# Nanobody variants against a nuclear transport factor 2 family protein

The target is a nuclear transport factor 2 family protein from Xanthomonadaceae.

Target sequence: MKAATIRSKVEIFFKRYTATYARAMADKPGVDKAVSDAFADYFVESGPGGVHGGKNGLVFRFMARRGFSRYRRIGVQSMEISRLEVTPLQDGQHAMAQVTWDSRTVRKADGRLVRIVFDHTYFLTLVGGKPRIFAYVATDEEAILRRHRLI

Starting nanobody, numbered sequentially along its chain: EVQLLESGGGEVQPGGSLRLSCAASGFTVSKQFMSWYRQAPGKQREWVSTITPNGNTYYAESVKGRFTISRDNAKNTLYLQMSSLRAEDTAVYYCATMRFPERRKRNSESEIYWGQGTLVTVKP

In silico complex, binder last:
Amino acid sequence: MKAATIRSKVEIFFKRYTATYARAMADKPGVDKAVSDAFADYFVESGPGGVHGGKNGLVFRFMARRGFSRYRRIGVQSMEISRLEVTPLQDGQHAMAQVTWDSRTVRKADGRLVRIVFDHTYFLTLVGGKPRIFAYVATDEEAILRRHRLI
Amino acid sequence: EVQLLESGGGEVQPGGSLRLSCAASGFTVSKQFMSWYRQAPGKQREWVSTITPNGNTYYAESVKGRFTISRDNAKNTLYLQMSSLRAEDTAVYYCATMRFPERRKRNSESEIYWGQGTLVTVKP
């Protein structure tokens, strides 16, 4: 697959992925399935708590529902991508995507609107034609949220 | 020039109701995060409620289920419907709009623009 085609497919993927997060913050139905459909059958995440891998199954969907519910309880109003940088890999079937998430949250302690930005790096496979996340590296979201008294 | 003018405060018995209004000028209420705050005598100003540009509403736990924030876009006015009022709700209530400084980047907090306030007194 040509590099330009990979970039286009990954850009379309993240448009859809961002729309899914918008629906999640609005507490719309079917969001956990839509998030699960964005991932490969097996995937690995790494963050401040270390490296964890798992199957894309019922447990992952449950954890996704819990995560979105937690964002809503914290007061997250919006969750959008403000920067997307796609790097096609040399094999023509994989890509890295550097993503900046931009959120707006009403802090319950004082009602101030707080802008919080998270950087994630995603690795996607296009084997089978459709982009799917098979790994990602997350920033220490907890530290940022705590620094701004959101948790 | 941004102006926020609160009205509708007064004295009320416990369990009573009041509706506060905030007439805004110099900006469009439906395009801003709009909030109510209150300050009781001798206490710090505390957040009460927020309505977002897309119409989502948020409430402090102490007022949830009793207060309703709303707006009338045609009148460019913010409202706070208060019911089941209690002595602890006695305070000066402030209308506010929240904006981000343009020069602030990543992980920034809003600036708050205040009205002059309207006094609500819930009789003992």
């Amino acid at each position: 697959m040509k590099a330009a085609t990979i970039r286009s497919k990954v850009e379309i993927f993240f448009k859809r992925y961002t729309a899914t997060y918008a629906r999640a913050m609005a507490d719309k139905p079917g969001v956990d399935k839509a998030v699960s459909d964005a991932f490969a059958d097996y995937f690995v995440e790494s963050g401040p708590g270390g490296v964890h891998g798992g199957k894309n199954g019922l447990v992952f969907r449950f954890m996704a529902r819990r995560g979105f519910s937690r964002y809503r309880r914290i007061g997250v109003q919006s969750m959008e991508i403000s920067r997307l940088e796609v790097t096609p890999l040399q094999d023509g079937q994989h890509a890295m995507a550097q993503v900046t998430w931009d959120s707006r949250t009403v802090r319950k302690a004082d009602g101030r609107l707080v802008r919080i930005v998270f950087d994630h790096t995603y690795f996607l496979t296009l084997v089978g034609g459709k982009p799917r996340i098979f790994a990602y590296v997350a920033t220490d979201e907890e530290a940022i949220l705590r620094r701004h008294r959101l948790i | 020039e941004v102006q926020l003018l609160e009205s509708g405060g007064g004295e009320v018995q416990p369990g009573g109701s009041l509706r506060l209004s905030c007439a805004a000028s110099g900006f469009t209420v439906s395009k801003q995060f709009m909030s109510w705050y209150r300050q009781a005598p001798g206490k710090q100003r505390e957040w009460v409620s927020t309505i977002t540009p897309n119409g989502n509403t948020y409430y402090a736990e102490s007022v949830k289920g009793r207060f309703t924030i709303s707006r009338d876009n045609a009148k460019n006015t913010l409202y706070l419907q208060m019911s089941s009022l209690r002595a602890e709700d006695t305070a000066v209530y402030y209308c506010a709009t929240m904006r981000f400084p343009e020069r602030r980047k990543r992980n920034s907090e809003s600036e708050i623009y205040w009205g002059q306030g309207t006094l609500v007194t819930v009789k003992p």

Every structure here, and every gain, loss or tie in binding, is computed rather than measured.

## Candidate 1

Q: Does K105→E + S108→W + E109→Q + I112→E, in the binder's CDR3, raise predicted binding over the starting reference?

A: It doesn't; it lowers it. In the reference, binder E109 forms a salt bridge with target R107, and binder I112 rests against target R112. Binder K105 grazes target R115, whose backbone pairs with that of binder S108. The variant cannot be placed reliably, so contacts cannot show which swap is responsible.

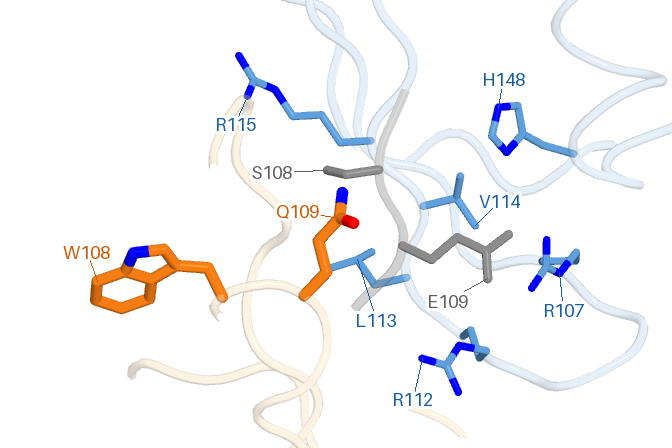
E109→Q and S108→W laid onto the reference pose near target R107, V114 and R115, with old side chains gray, new ones orange and target residues blue. In every panel, a dashed line is a polar contact in that particular model; the text counts only contacts that most of the models share.

## Candidate 2

Q: Does the CDR3 variant M98→Q gain or lose affinity?

A: It gains predicted affinity and becomes the reference. Like methionine, glutamine lies against target R112 and L113, but its amide also hydrogen-bonds to the backbone of target G111 and L113. Adding these bonds without giving up packing probably explains the gain.

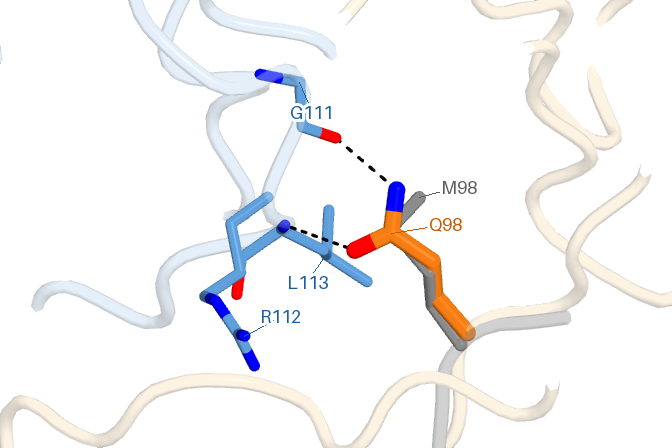
M98→Q beside target G111, R112 and L113.

## Candidate 3

Q: Is binding preserved, improved or reduced following F33→Y in CDR1?

A: Preserved, by prediction, so the reference stays. Either ring contacts target V106 and L113. Tyrosine loses touch with target Q77, and its hydroxyl adds no hydrogen bond to the target.

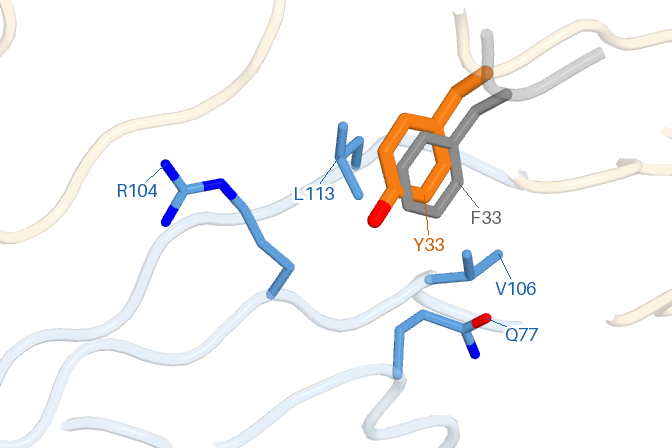
F33→Y beside target Q77, V106 and L113.

## Candidate 4

Q: Does R104→D in CDR3 help or hurt?

A: Neither; modelled binding is about level, and the reference stands. Binder R104 leans on target R115, close to the positive charges of target R104 and R115. Aspartate removes that repulsion but hardly reaches R115, so the two effects may cancel.

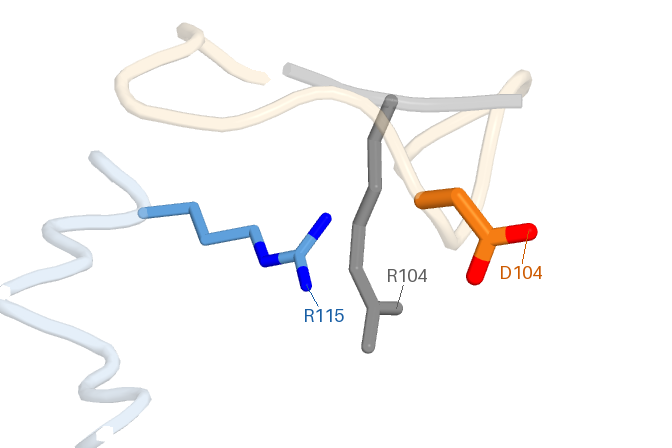
R104→D near target R115, with the old binder laid onto the new pose.

## Candidate 5

Q: Is S110→D in CDR3 predicted to improve on the reference?

A: No, it is a step backward and is dropped. Aspartate keeps serine's hydrogen bonds to target R112 and L113 and adds a salt bridge with R112. However, binder Q98 loses its bond to the target L113 backbone, which may outweigh the new charge pair.

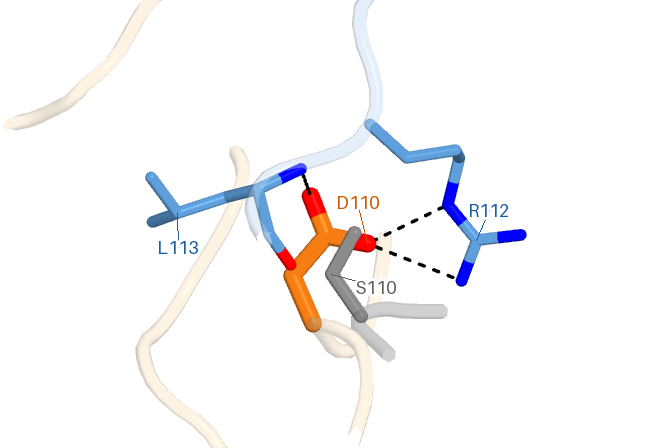
S110→D beside target R112 and L113.

## Candidate 6

Q: Does T50→Y in CDR2 raise binding?

A: It doesn't; predicted binding is flat, and threonine stays. Tyrosine settles against target V106, which threonine only brushes. Binder T52 and N56 meanwhile lose hydrogen bonds to target Q77, possibly offsetting that packing.

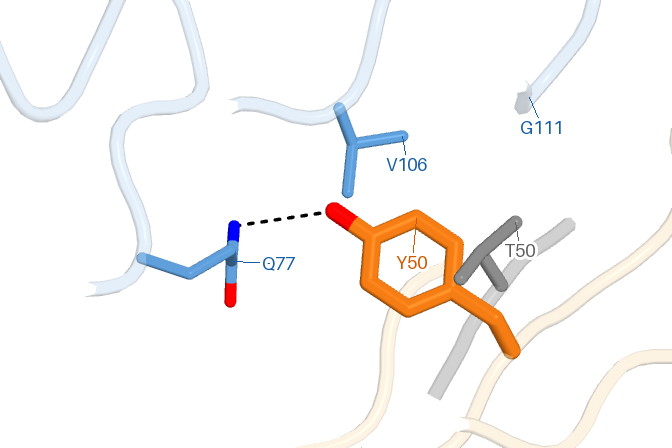
T50→Y beside target Q77, V106 and G111.

## Candidate 7

Q: Does the CDR3 variant R104→P gain or lose affinity?

A: It gains a great deal of predicted affinity and becomes the reference. Proline removes the repulsion between like charges, stays against target R115 and adds a hydrogen bond to it through the binder backbone. Aspartate also removes the repulsion, without benefit, so the gain more likely reflects this hold on R115 and perhaps a stiffer loop.

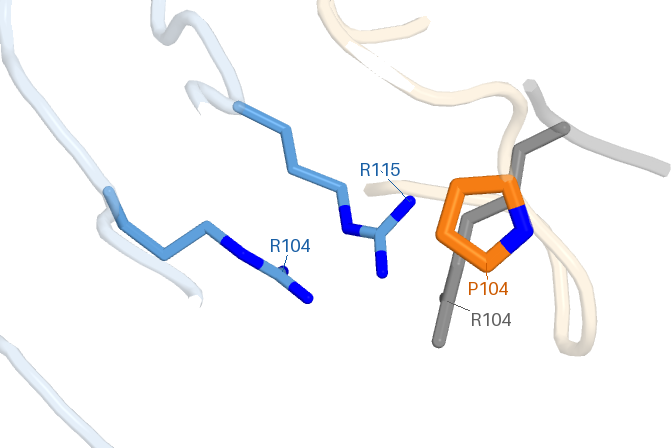
Binder R104→P beside target R104 and R115.

## Candidate 8

Q: Is binding preserved, improved or reduced following R106→H in CDR3?

A: Predicted binding is reduced, so arginine stays. Both side chains contact target V117, but the shorter, mostly neutral histidine forfeits the salt bridge to target D119, the likely cause.

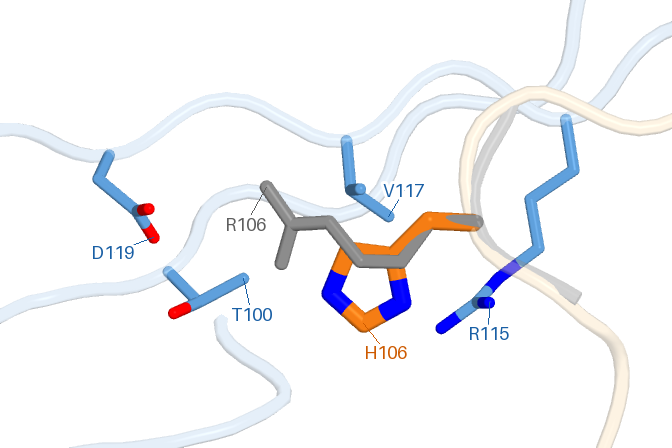
R106→H beside target V117 and D119.

## Candidate 9

Q: Does Q98→N in CDR3 help or hurt?

A: It hurts computed binding badly, and glutamine stays. Asparagine, one carbon shorter, still engages target L113 but loses the bond to the target G111 backbone and the packing against target R112. Contacts of binder F33 and W47 also shift. Reach appears to matter along with the amide.

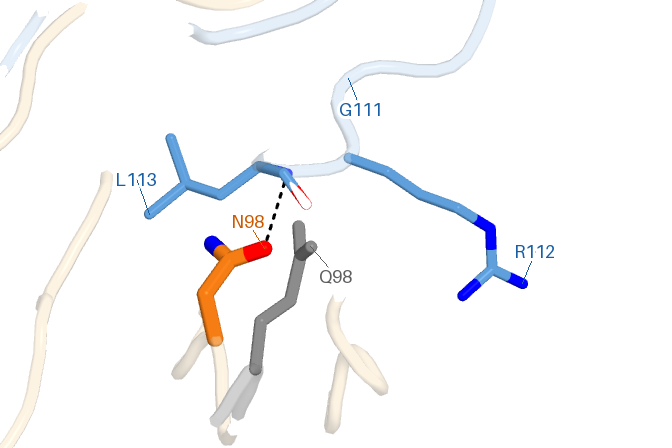
Q98→N beside target G111, R112 and L113.

## Candidate 10

Q: Is Y58→L + S108→M + E109→Q + S110→A, spanning CDR2 and CDR3, predicted to improve on the reference?

A: Yes, and all four swaps carry forward. Binder L58 rests against target Q77, where tyrosine makes a hydrogen bond. Binder Q109 trades salt bridges with target R107 and R112 for a hydrogen bond to R107. Binder M108 and A110 keep their backbone pairing with target R115 and L113, respectively, despite losing the serine hydroxyls.

Elsewhere, binder Y37 gains bonds to the backbone of target D110 and G111, and binder Q98 gains one to target R112. No single swap can take the credit.

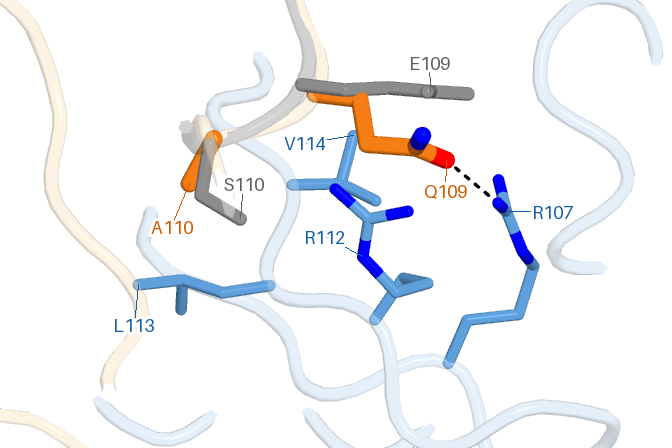
E109→Q and S110→A beside target R107, R112 and L113.

## Candidate 11

Q: Does Q98→I + F100→Q + P104→N + N107→Y, all in CDR3, raise binding?

A: It doesn't; predicted binding falls sharply, and the reference holds. The swaps remove the amide that bonds to target G111, R112 and L113, the two rings lying against target R115, and the asparagine that bonds to the target V117 backbone. No dependable pose emerges, so the new contacts are unknown.

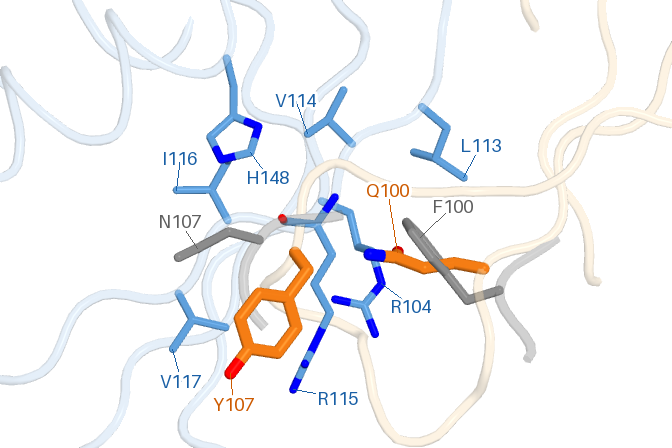
N107→Y and F100→Q laid onto the reference pose near target L113, R115, V117 and H148.

## Candidate 12

Q: Does the CDR3 variant Q109→W gain or lose affinity?

A: Neither; expected affinity is about unchanged, and glutamine stays. Tryptophan spreads over target R107, R112, L113, V114 and H148 but gives up the hydrogen bond to R107. Broader contact need not mean a better design.

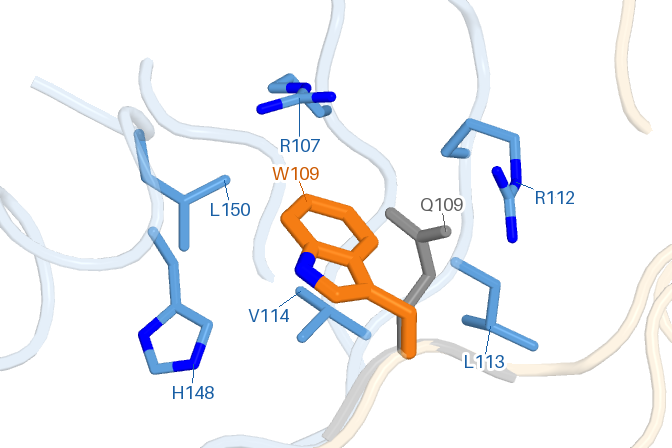
Q109→W beside target R107, R112, V114 and H148.

## Candidate 13

Q: Is binding preserved, improved or reduced following N56→H + F100→L + A110→I + I112→Y, in CDR2 and CDR3?

A: Greatly reduced, by prediction, so none is kept. Binder H56 still bonds to target Q77, and binder Y112 still meets target R112. But binder L100 loses phenylalanine's contact with target L113 and V114, and binder I110 loses alanine's backbone bonds to target R112 and L113. Binder Q98, P104 and N107 also lose hydrogen bonds, suggesting that the swaps together unsettle CDR3.

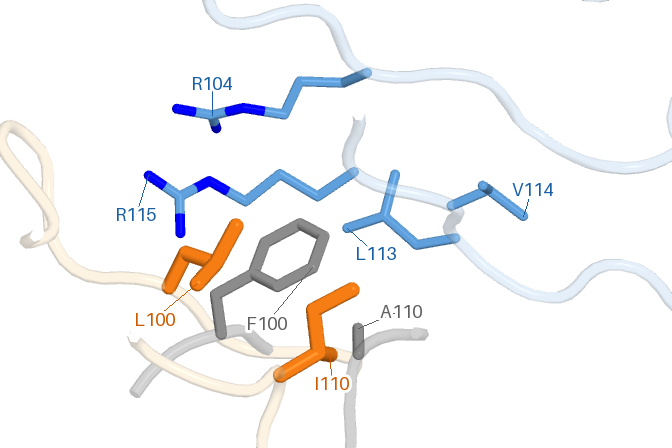
F100→L and A110→I beside target R104, L113, V114 and R115.

## Candidate 14

Q: Does N56→S + F100→I + R106→L + M108→W, in CDR2 and CDR3, help or hurt?

A: It hurts modelled binding severely, and the reference stays. Binder S56 loses the bond to target Q77, binder I100 makes no lasting contact, and binder L106 cannot form the salt bridge to target D119. Binder W108 adds packing against target L113 and R115, apparently too little to compensate.

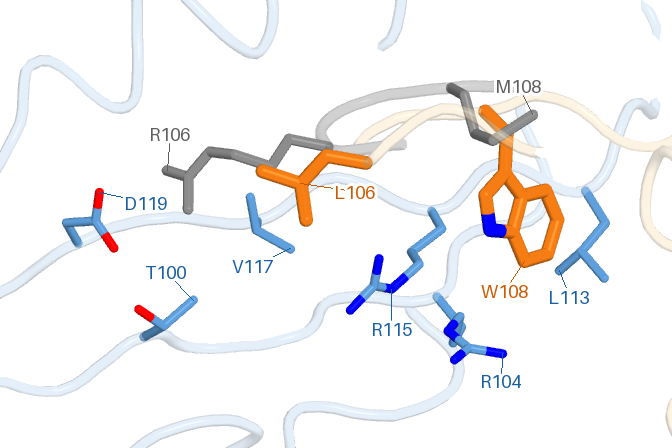
M108→W and R106→L beside target L113, R115, V117 and D119.

## Candidate 15

Q: Is K105→L in CDR3 predicted to improve on the reference?

A: No, the two are roughly equal, and lysine stays. Either residue bonds to target R115 through its own backbone, which probably explains why the side chain matters little.

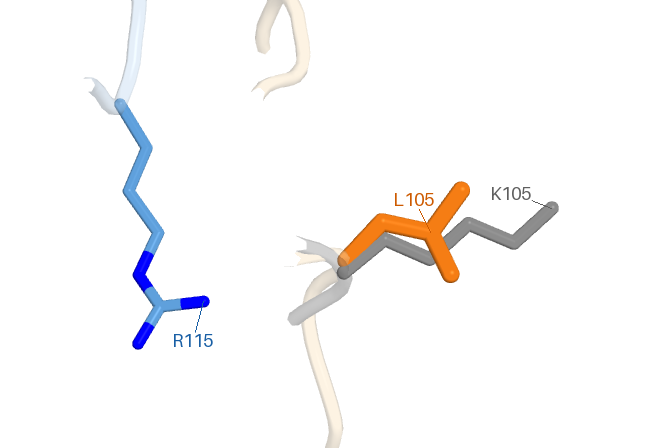
K105→L beside target R115.

## Candidate 16

Q: Does F33→L + T50→L + P104→E + R106→F, across all three CDRs, raise binding?

A: It doesn't; predicted binding drops steeply, and the swaps are discarded. Binder L50 sits more closely against target V106 and G111, but binder L33 loses target Q77 and V106. Binder E104 lets go of target R115, and binder F106 loses target V117 and D119. These losses plausibly add up, though their shares cannot be separated.

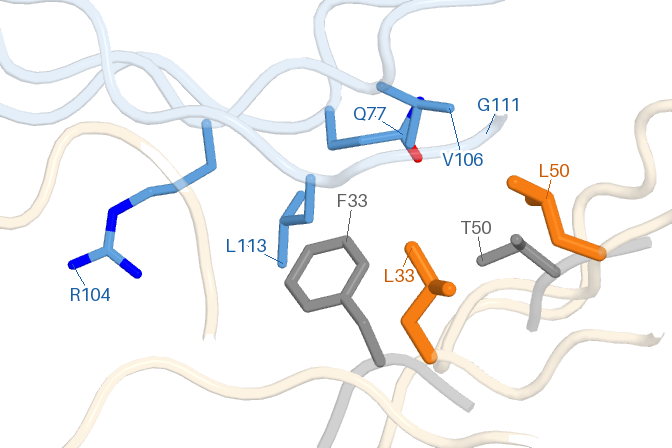
F33→L and T50→L beside target Q77, V106, G111 and L113.

## What this target wants from a binder

The best design is candidate 10, which carries Y58→L + M98→Q + R104→P + S108→M + E109→Q + S110→A and is predicted to bind far better than the start.

Final sequence: EVQLLESGGGEVQPGGSLRLSCAASGFTVSKQFMSWYRQAPGKQREWVSTITPNGNTLYAESVKGRFTISRDNAKNTLYLQMSSLRAEDTAVYYCATQRFPERPKRNMQAEIYWGQGTLVTVKP

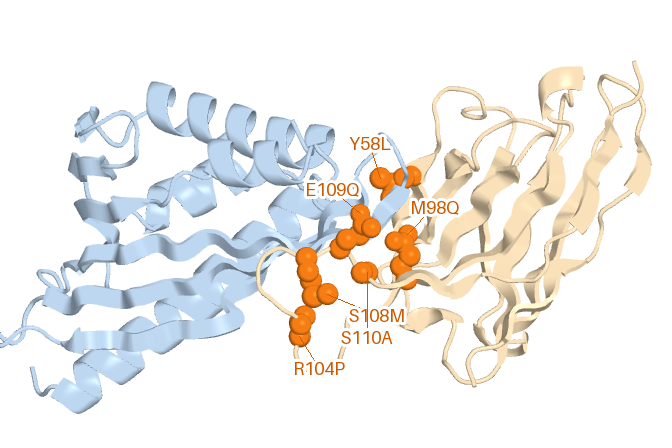
The whole final complex, with the target pale blue, the binder pale orange and side chains that differ from the start as orange spheres.

The predictions favor a CDR3 that runs along the target strand from G111 to D119, pairing backbones through binder positions 108 and 110. On the binder, the clearest preferences are glutamine at 98 to reach the target backbone, proline at 104 against target R115, and arginine at 106 to pair with target D119. Phenylalanine at 100 and a small residue at 110 also seem favored, though that evidence comes mostly from combined swaps.

Around this core, binder F33, N56 and L58 meet target Q77, while framework Y37 and W47 meet target D110 and G111. Single swaps show that the binder tolerates tyrosine at 33 or 50, leucine at 105 and tryptophan at 109.

The predictions discourage shortening binder Q98, removing the charge at 106 or placing aspartate at 110. Although this target surface is rich in arginine, neither lone swap to aspartate helps, and added charge or bulk seems a poor trade for existing hydrogen bonds to the strand's backbone.